Client: Which surface of the Haemophilus influenzae endonuclease HI_1296 does this nanobody cover?

Target: ACSREKNTCRVVKISDGDTLTCLTKGNKSIKVRLAEIDAPEKSQAFGQKSKKTLSDLVYQKNVRLARKGKDRYQRTLAVVYYQKQNINLEMVKQGMAWAYKQYSHDPIYLQAQENAQAKGIGLWADNNPIEPSQWRRQEKINMAFDYQTFPSSISLFPT

Starting binder: DVQLVESGGGLVQPGGSLRLSCAASGFDIDDYSMGWFRQAPGKEREFIGAIASLSGEIFYAVSEKGRFTISRDNSKNTLYLQMNSLRPEDTAVYYCAAWLTSSYSGRLDYYWGQGTLVTVSS

Predicted starting complex, target first:
Amino acid sequence: ACSREKNTCRVVKISDGDTLTCLTKGNKSIKVRLAEIDAPEKSQAFGQKSKKTLSDLVYQKNVRLARKGKDRYQRTLAVVYYQKQNINLEMVKQGMAWAYKQYSHDPIYLQAQENAQAKGIGLWADNNPIEPSQWRRQEKINMAFDYQTFPSSISLFPT
Amino acid sequence: DVQLVESGGGLVQPGGSLRLSCAASGFDIDDYSMGWFRQAPGKEREFIGAIASLSGEIFYAVSEKGRFTISRDNSKNTLYLQMNSLRPEDTAVYYCAAWLTSSYSGRLDYYWGQGTLVTVSS
């Protein structure tokens, strides 16, 4: 009970579909990474729609954070609740984020993703959507390659 | 300590019904996601369905095909699985589980019951 009150904050910024900034009563700014999900990057297909969906759900609202630790970038990993609604799960249900398979096998998130895939909603309207982790790896390769220019006749797509 | 105790398993004829119970102690079942899994001999543990923490939203695996219903009774701190139209293929040890969403760097930590055997046979 007491810990739930300490874990509430007002959402003041949406950075993308799985990252937001929340302001506590003590005026501390908490950068929150939504646990269990991976949203399209801003430069990726559906990235702006994913960001807008998270904004529509929680921007300027008071939310509760169920904290799961910190990531290597010192963001608070959390499940975000608005009232009783699990916002992380809602992003998967609407096809605006992937269930994060590499680090968690929560069957509820996986089933929500399967349901969204079957209905072809959100990012699943794309026949061959690219995982955000794969997108990030490809962007890193592209940036490194731009620094050391290659002739156009050589393939730029490693496996 | 968190404990889950399943009951209600047994021998049932094809076409019959059973209701399994999972009595939880050491935590409030509202605070955890809870679900049912089963494991037939020689097969991997199979997800049946779950109730999400707090919201109470229920998810079922596609293989369940509408024959099973999950519910809970918060006053008894108990999760239920109602199984109808049972078939020999439903013979398995049925497990109740409770979990919280894992951290970015960790594995999902389940609390498991000891299981209850359901045998569907003439």
């Amino acid at each position: 009970a007491c810990s739930r009150e300490k874990n509430t904050c007002r959402v003041v910024k949406i950075s993308d579909g799985d990252t937001l900034t929340c302001l506590t009563k003590g005026n501390k700014s908490i950068k929150v990474r939504l646990a269990e999900i991976d949203a399209p990057e801003k430069s990726q297909a559906f990235g702006q729609k994913s960001k807008k969906t998270l904004s529509d759900l929680v921007y300027q609202k008071n939310v509760r954070l169920a904290r799961k630790g910190k990531d290597r970038y010192q963001r608070t990993l959390a499940v975000v609740y608005y009232q009783k609604q699990n916002i992380n799960l809602e992003m998967v249900k609407q096809g605006m984020a992937w269930a994060y398979k590499q680090y968690s096998h929560d069957p509820i998130y996986l089933q929500a993703q399967e349901n969204a895939q079957a209905k072809g909603i959100g990012l699943w309207a794309d026949n061959n959507p690219i995982e955000p982790s794969q997108w990030r790896r490809q962007e890193k390769i592209n940036m490194a390659f731009d620094y050391q220019t290659f002739p156009s006749s050589i393939s730029l797509f490693p496996t | 300590d968190v404990q889950l105790v399943e009951s209600g398993g047994g021998l049932v004829q094809p076409g019959g019904s059973l209701r399994l119970s999972c009595a939880a102690s050491g935590f409030d079942i509202d605070d955890y996601s809870m679900g049912w899994f089963r494991q037939a001999p020689g097969k991997e543990r199979e997800f049946i369905g779950a109730i999400a923490s707090l919201s109470g939203e229920i998810f079922y695996a596609v293989s369940e095909k509408g024959r099973f219903t999950i519910s809970r009774d918060n006053s008894k701190n108990t999760l239920y699985l109602q199984m109808n139209s049972l078939r020999p293929e439903d013979t398995a040890v049925y497990y109740c589980a409770a979990w919280l969403t894992s951290s970015y760097s960790g594995r999902l930590d389940y609390y498991w019951g000891q299981g209850t055997l359901v045998t569907v046979s003439s």

Consultant: It covers a helical patch around target L89, P107 and I108, and neighbouring strands carrying K68, L77 and Y81, mostly through its CDR2 and CDR3 loops. Numbering is sequential along each chain, not by an antibody scheme. All structures and outcomes here are computed predictions, unverified by experiment.

Client: Binder S53 hydrogen-bonds to target Y81. Does S to L at position 53 impair binding?

Consultant: Yes, predicted binding is badly impaired, and the binder has no reliable placement. Losing the hydroxyl or adding bulk may be responsible. The starting design remains the template, the best so far, on which each variant is built.

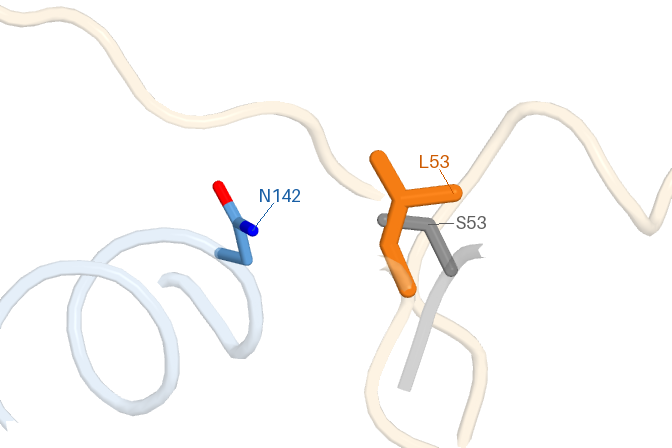
S to L at position 53 near target N142, with the old binder overlaid on the new pose (old side chain gray, new orange, target blue). In every panel, a dashed line is a polar contact in that particular model; the text goes by what most predictions agree on, which may be fewer bonds.

Client: Binder L54, E57 and S103 touch target Y81, K93 and K68, respectively. What do L to I at position 54, E to D at position 57 and S to Y at position 103 do to affinity?

Consultant: They leave predicted affinity about the same, so the template stays. Binder I54 still meets target Y81, and D57 keeps the K93 salt bridge while touching L89. The tyrosine lies against target K68, G69 and L77 and hydrogen-bonds to the K70 backbone, but these extra contacts bring no net benefit.

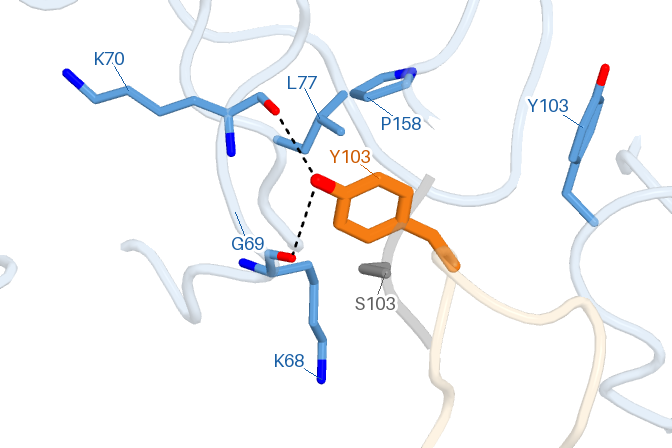
S to Y at position 103, with target K68, G69, K70 and L77.

Client: Binder E57 pairs with target K93, W99 hydrogen-bonds to target D106 and covers P107 and I108, and binder L108 touches D106. Suppose I introduce E to D at position 57, W to F at position 99 and L to R at position 108. What happens?

Consultant: Predicted binding decreases sharply, with no dependable pose. Phenylalanine is smaller and lacks tryptophan's hydrogen-bond donor, a plausible cause, though that mutation isn't isolated.

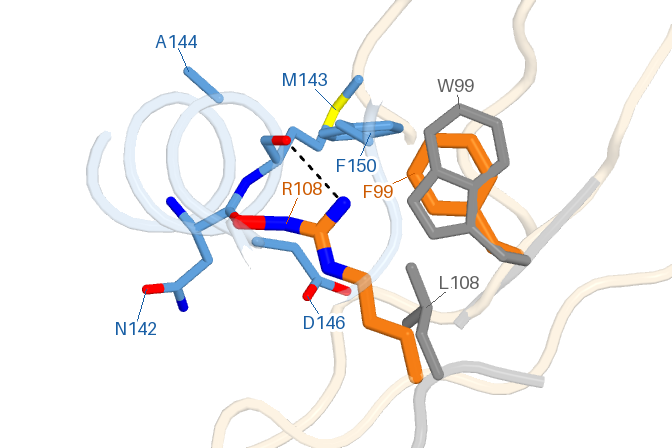
Overlay of L to R at position 108 and W to F at position 99, near target M143, D146 and F150.

Client: Binder L54 rests on target Y81, S102 hydrogen-bonds to target E36 and S104, and S103 touches target K68. Are L to D at position 54 and S to G at positions 102 and 103 tolerated?

Consultant: No, much of the predicted affinity is lost, and the docking is uncertain. A charge may suit the aromatic neighbour poorly, and two glycines could loosen CDR3.

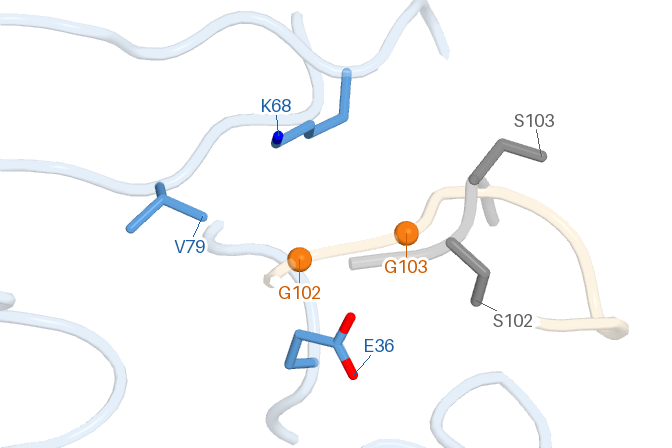
Overlay of S to G at positions 102 and 103, near target E36, K68 and V79.

Client: Binder S55 grazes target K84, E57 pairs with target K93, and Y104 contacts target L77, Y100 and Y103. What do S to W at position 55, E to A at position 57 and Y to M at position 104 do to affinity?

Consultant: They greatly lower expected affinity, leaving no trustworthy pose. Removing a salt bridge and an aromatic ring while adding bulk may be too much together.

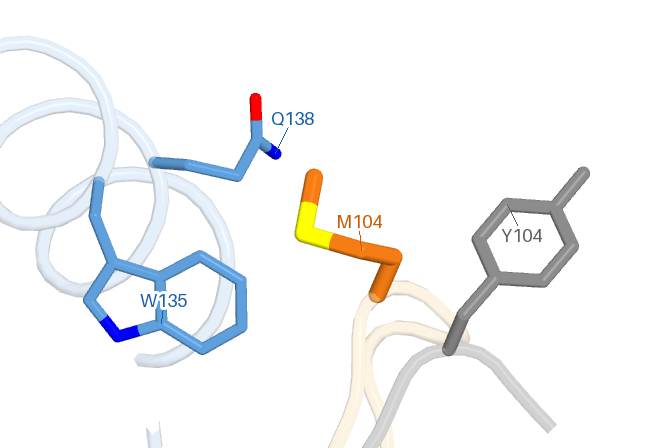
Overlay of Y to M at position 104, near target W135 and Q138.

Client: Binder T101 touches target E36 and V79, beside S102's hydrogen bonds and Y104's ring contacts. Would T to K at position 101, S to N at position 102 and Y to F at position 104 be a gain or a loss?

Consultant: A large predicted loss. No clear binding mode emerges, so it is only a guess that the long lysine fits poorly in threonine's place.

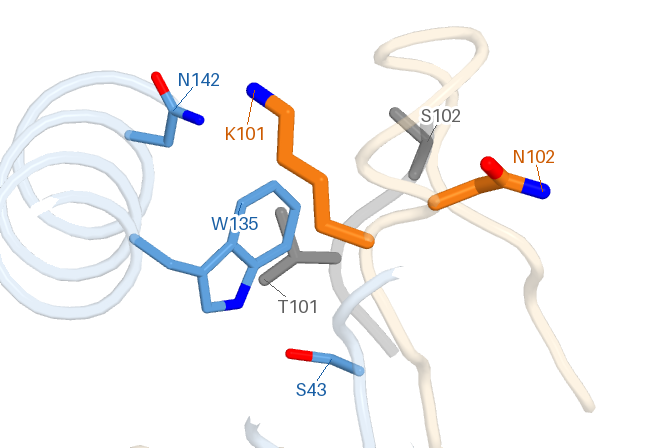
Overlay of T to K at position 101 and S to N at position 102, near target S43, W135 and N142.

Client: Binder I29 and D109 lack steady target contacts, while S103 touches target K68. Do I to S at position 29, S to R at position 103 and D to S at position 109 impair binding?

Consultant: Yes, severely in the prediction, and the placement is unreliable. Arginine might repel target K68, or losing isoleucine might unsettle CDR1.

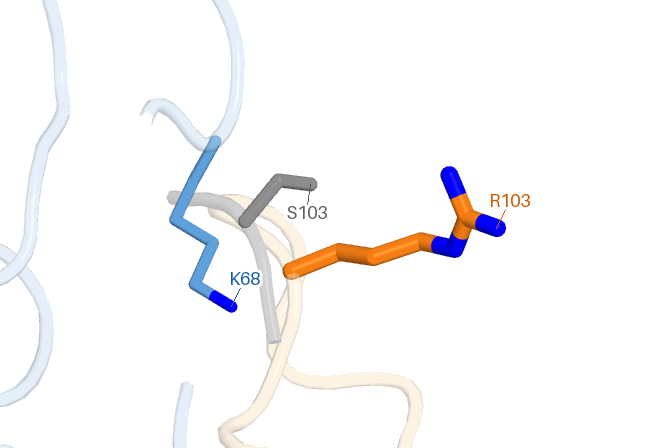
S to R at position 103, with target K68.

Client: Returning to binder S53 and its hydrogen bond to target Y81, what does S to W at position 53 do to affinity?

Consultant: It reduces predicted affinity. Tryptophan lies against target A66 and Y81 without that bond, and the binder shifts. Binder L54 and T101 gain contacts, but E57 stops packing against target K93. Serine seems to fit best, though size alone can't explain why leucine fares worse than tryptophan.

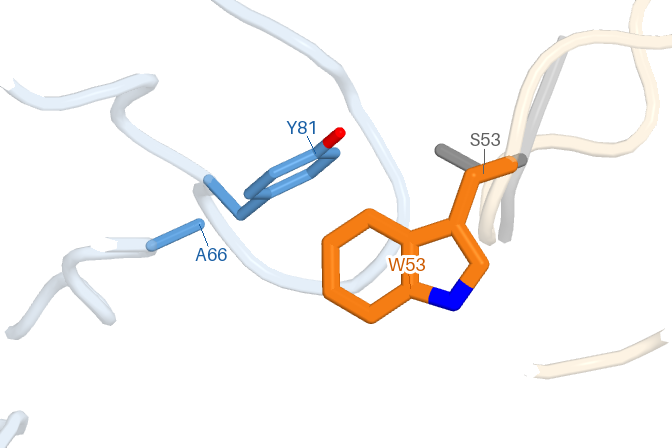
S to W at position 53, with target A66 and Y81.

Client: Binder L54 rests on target Y81. If I introduce L to Y at position 54, what happens?

Consultant: Predicted binding increases, and this becomes the template. Tyrosine touches target R64 and K84 as well as Y81. Target K93 now packs against binder F59 instead of E57, which sits near the like-charged target E90. Either the broader contact or this rearrangement could help.

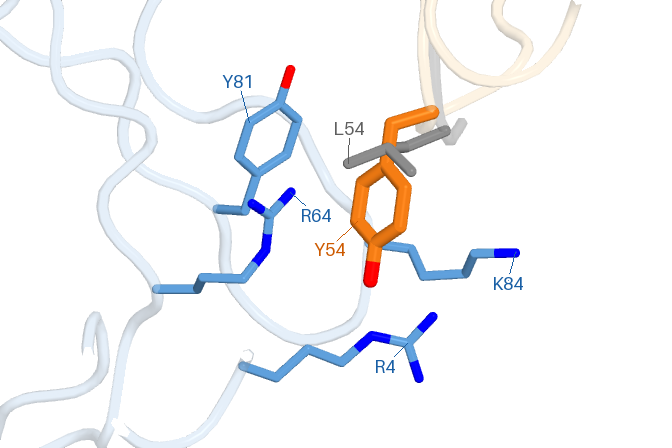
L to Y at position 54, with target R64, Y81 and K84.

Client: Now binder A52 touches target I108, S53 grazes target Y81, and Y104 meets target L77. Are A to V at position 52, S to L at position 53 and Y to Q at position 104 tolerated?

Consultant: No, modelled affinity falls steeply, without a credible pose. The leucine is already damaging alone in the starting design, so it probably contributes.

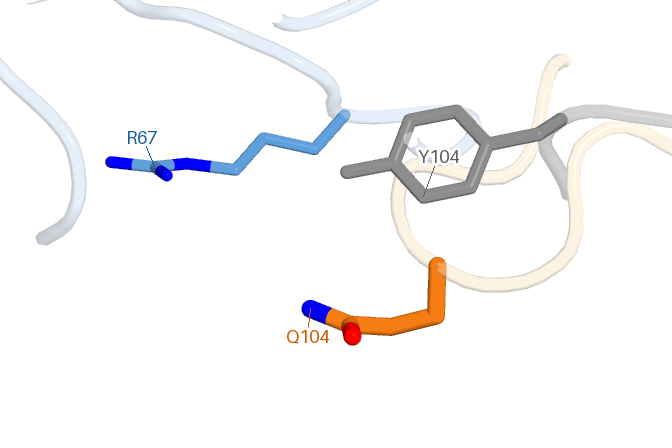
Overlay of Y to Q at position 104, near target R67.

Client: Binder Y54 contacts target R64, Y81 and K84. What does Y to I at position 54 do to affinity?

Consultant: Nothing meaningful; predicted affinity holds steady, and the template keeps tyrosine. Isoleucine retains only target Y81, while binder E57, T101 and S103 pick up contacts that may compensate. The ring's wider reach appears dispensable.

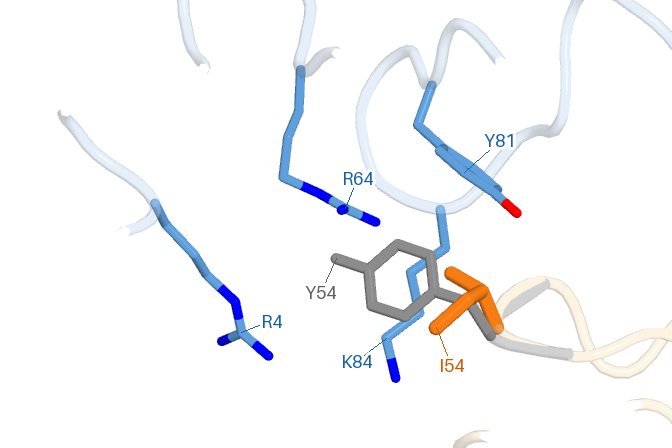
Y to I at position 54, with target R64, Y81 and K84.

Client: Binder A52 sits against target I108. Would A to V at position 52 alone be a gain or a loss?

Consultant: A large loss in computed binding, although valine reaches both target L89 and I108 and other contacts appear. The contacts don't explain this; perhaps a branched side chain crowds a space suited to alanine.

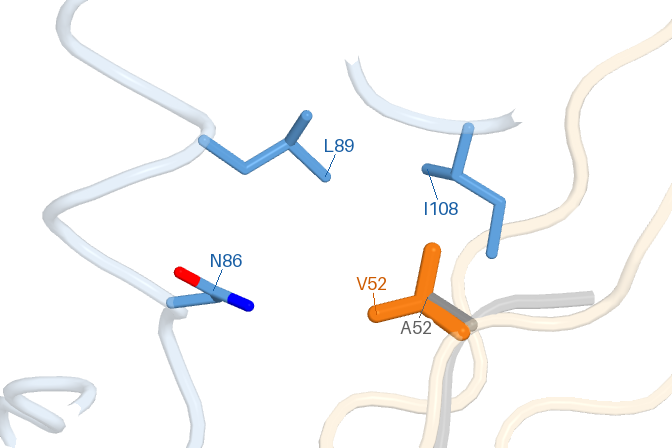
A to V at position 52, with target N86, L89 and I108.

Client: In this template, binder D30, S102 and S103 make no consistent target contact. Do D to E at position 30, S to P at position 102 and S to Y at position 103 impair binding?

Consultant: No, predicted binding improves greatly, making this the template. Glutamate forms a salt bridge with target K84, proline brushes target E36, K68, Y103 and S104, and tyrosine lies against K68. Glutamate's extra reach and a stiffer CDR3 may both help, but the credit can't be divided.

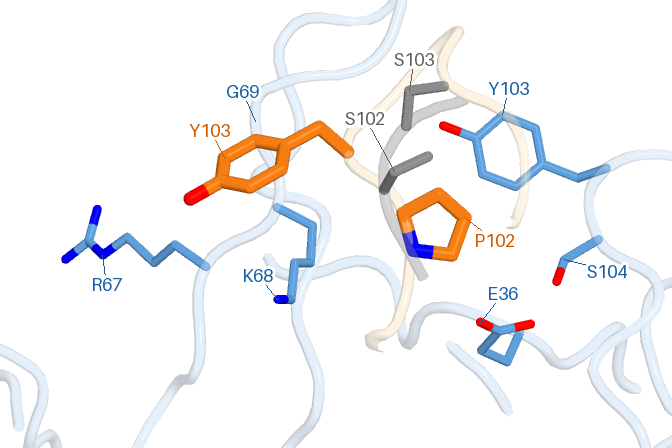
S to P at position 102 and S to Y at position 103, with target E36, K68, Y103 and S104.

Client: Binder S33 grazes target I108, Y54 contacts target Y81 and K84, and D109 has no steady partner. What do S to N at position 33, Y to I at position 54 and D to K at position 109 do to affinity?

Consultant: They raise predicted affinity slightly, and all three enter the template. Asparagine settles against target I108, isoleucine keeps both contacts, and lysine finds no lasting partner. Fuller coverage of I108 is one possible reason.

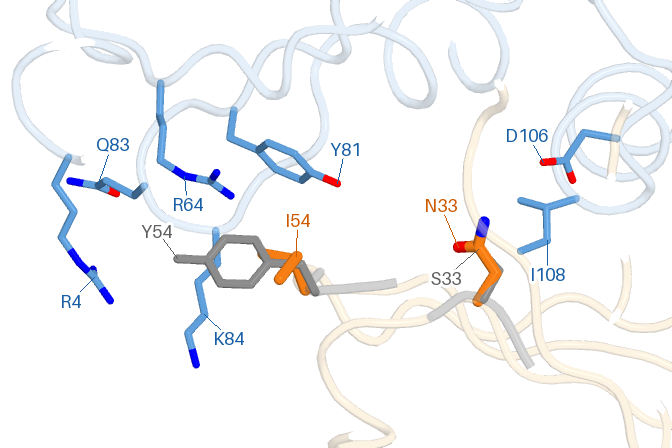
Y to I at position 54 and S to N at position 33, with target Y81, K84 and I108.

Client: Binder T101 contacts target E36, K68, V79 and Y103; P102 meets target Y103 and S104; and the binder's own Y103 touches target K68. What happens with T to W at position 101, P to L at position 102 and Y to Q at position 103?

Consultant: Expected binding decreases sharply, with no convincing pose, so the template stays. Tryptophan may overfill threonine's site, while losing proline could relax the loop.

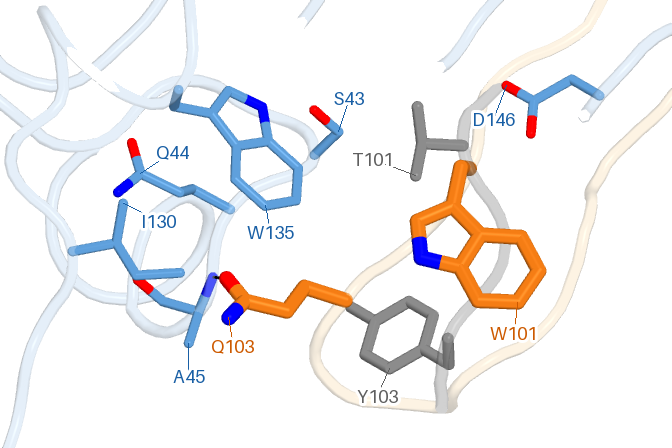
Overlay of Y to Q at position 103 and T to W at position 101, near target Q44, W135 and D146.

Client: Which design comes out best?

Consultant: The current template, predicted to bind far better than the start, with a confidently modelled interface. It carries E30, N33, I54, P102, Y103 and K109: DVQLVESGGGLVQPGGSLRLSCAASGFDIEDYNMGWFRQAPGKEREFIGAIASISGEIFYAVSEKGRFTISRDNSKNTLYLQMNSLRPEDTAVYYCAAWLTPYYSGRLKYYWGQGTLVTVSS

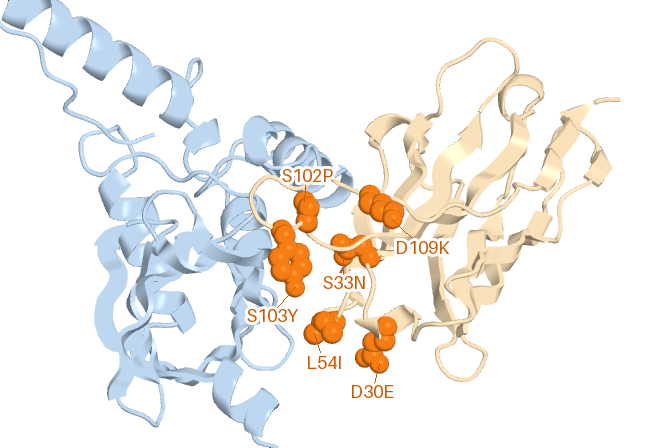
The final complex, target pale blue and binder pale orange, with side chains that differ from the start as orange spheres.

Client: What does this target want from a binder?

Consultant: On the helical patch, the predictions favor keeping the binder's aromatics: F47 on target P107, F59 across target L89 and I108, and W99 hydrogen-bonded to target D106. They favor small residues at binder positions 52 and 53, and isoleucine or tyrosine at 54 against target Y81. Acidic binder residues at 30 and 57 pair with target K84 and K93. In CDR3, the favored combination is compact T101, rigid P102 and tyrosines at 103 and 104 along the target's K68 strand.

The clearest thing to avoid is added bulk at binder positions 52 and 53. Replacing binder W99, T101 or Y104 also looks risky, although that evidence comes only from combined mutations.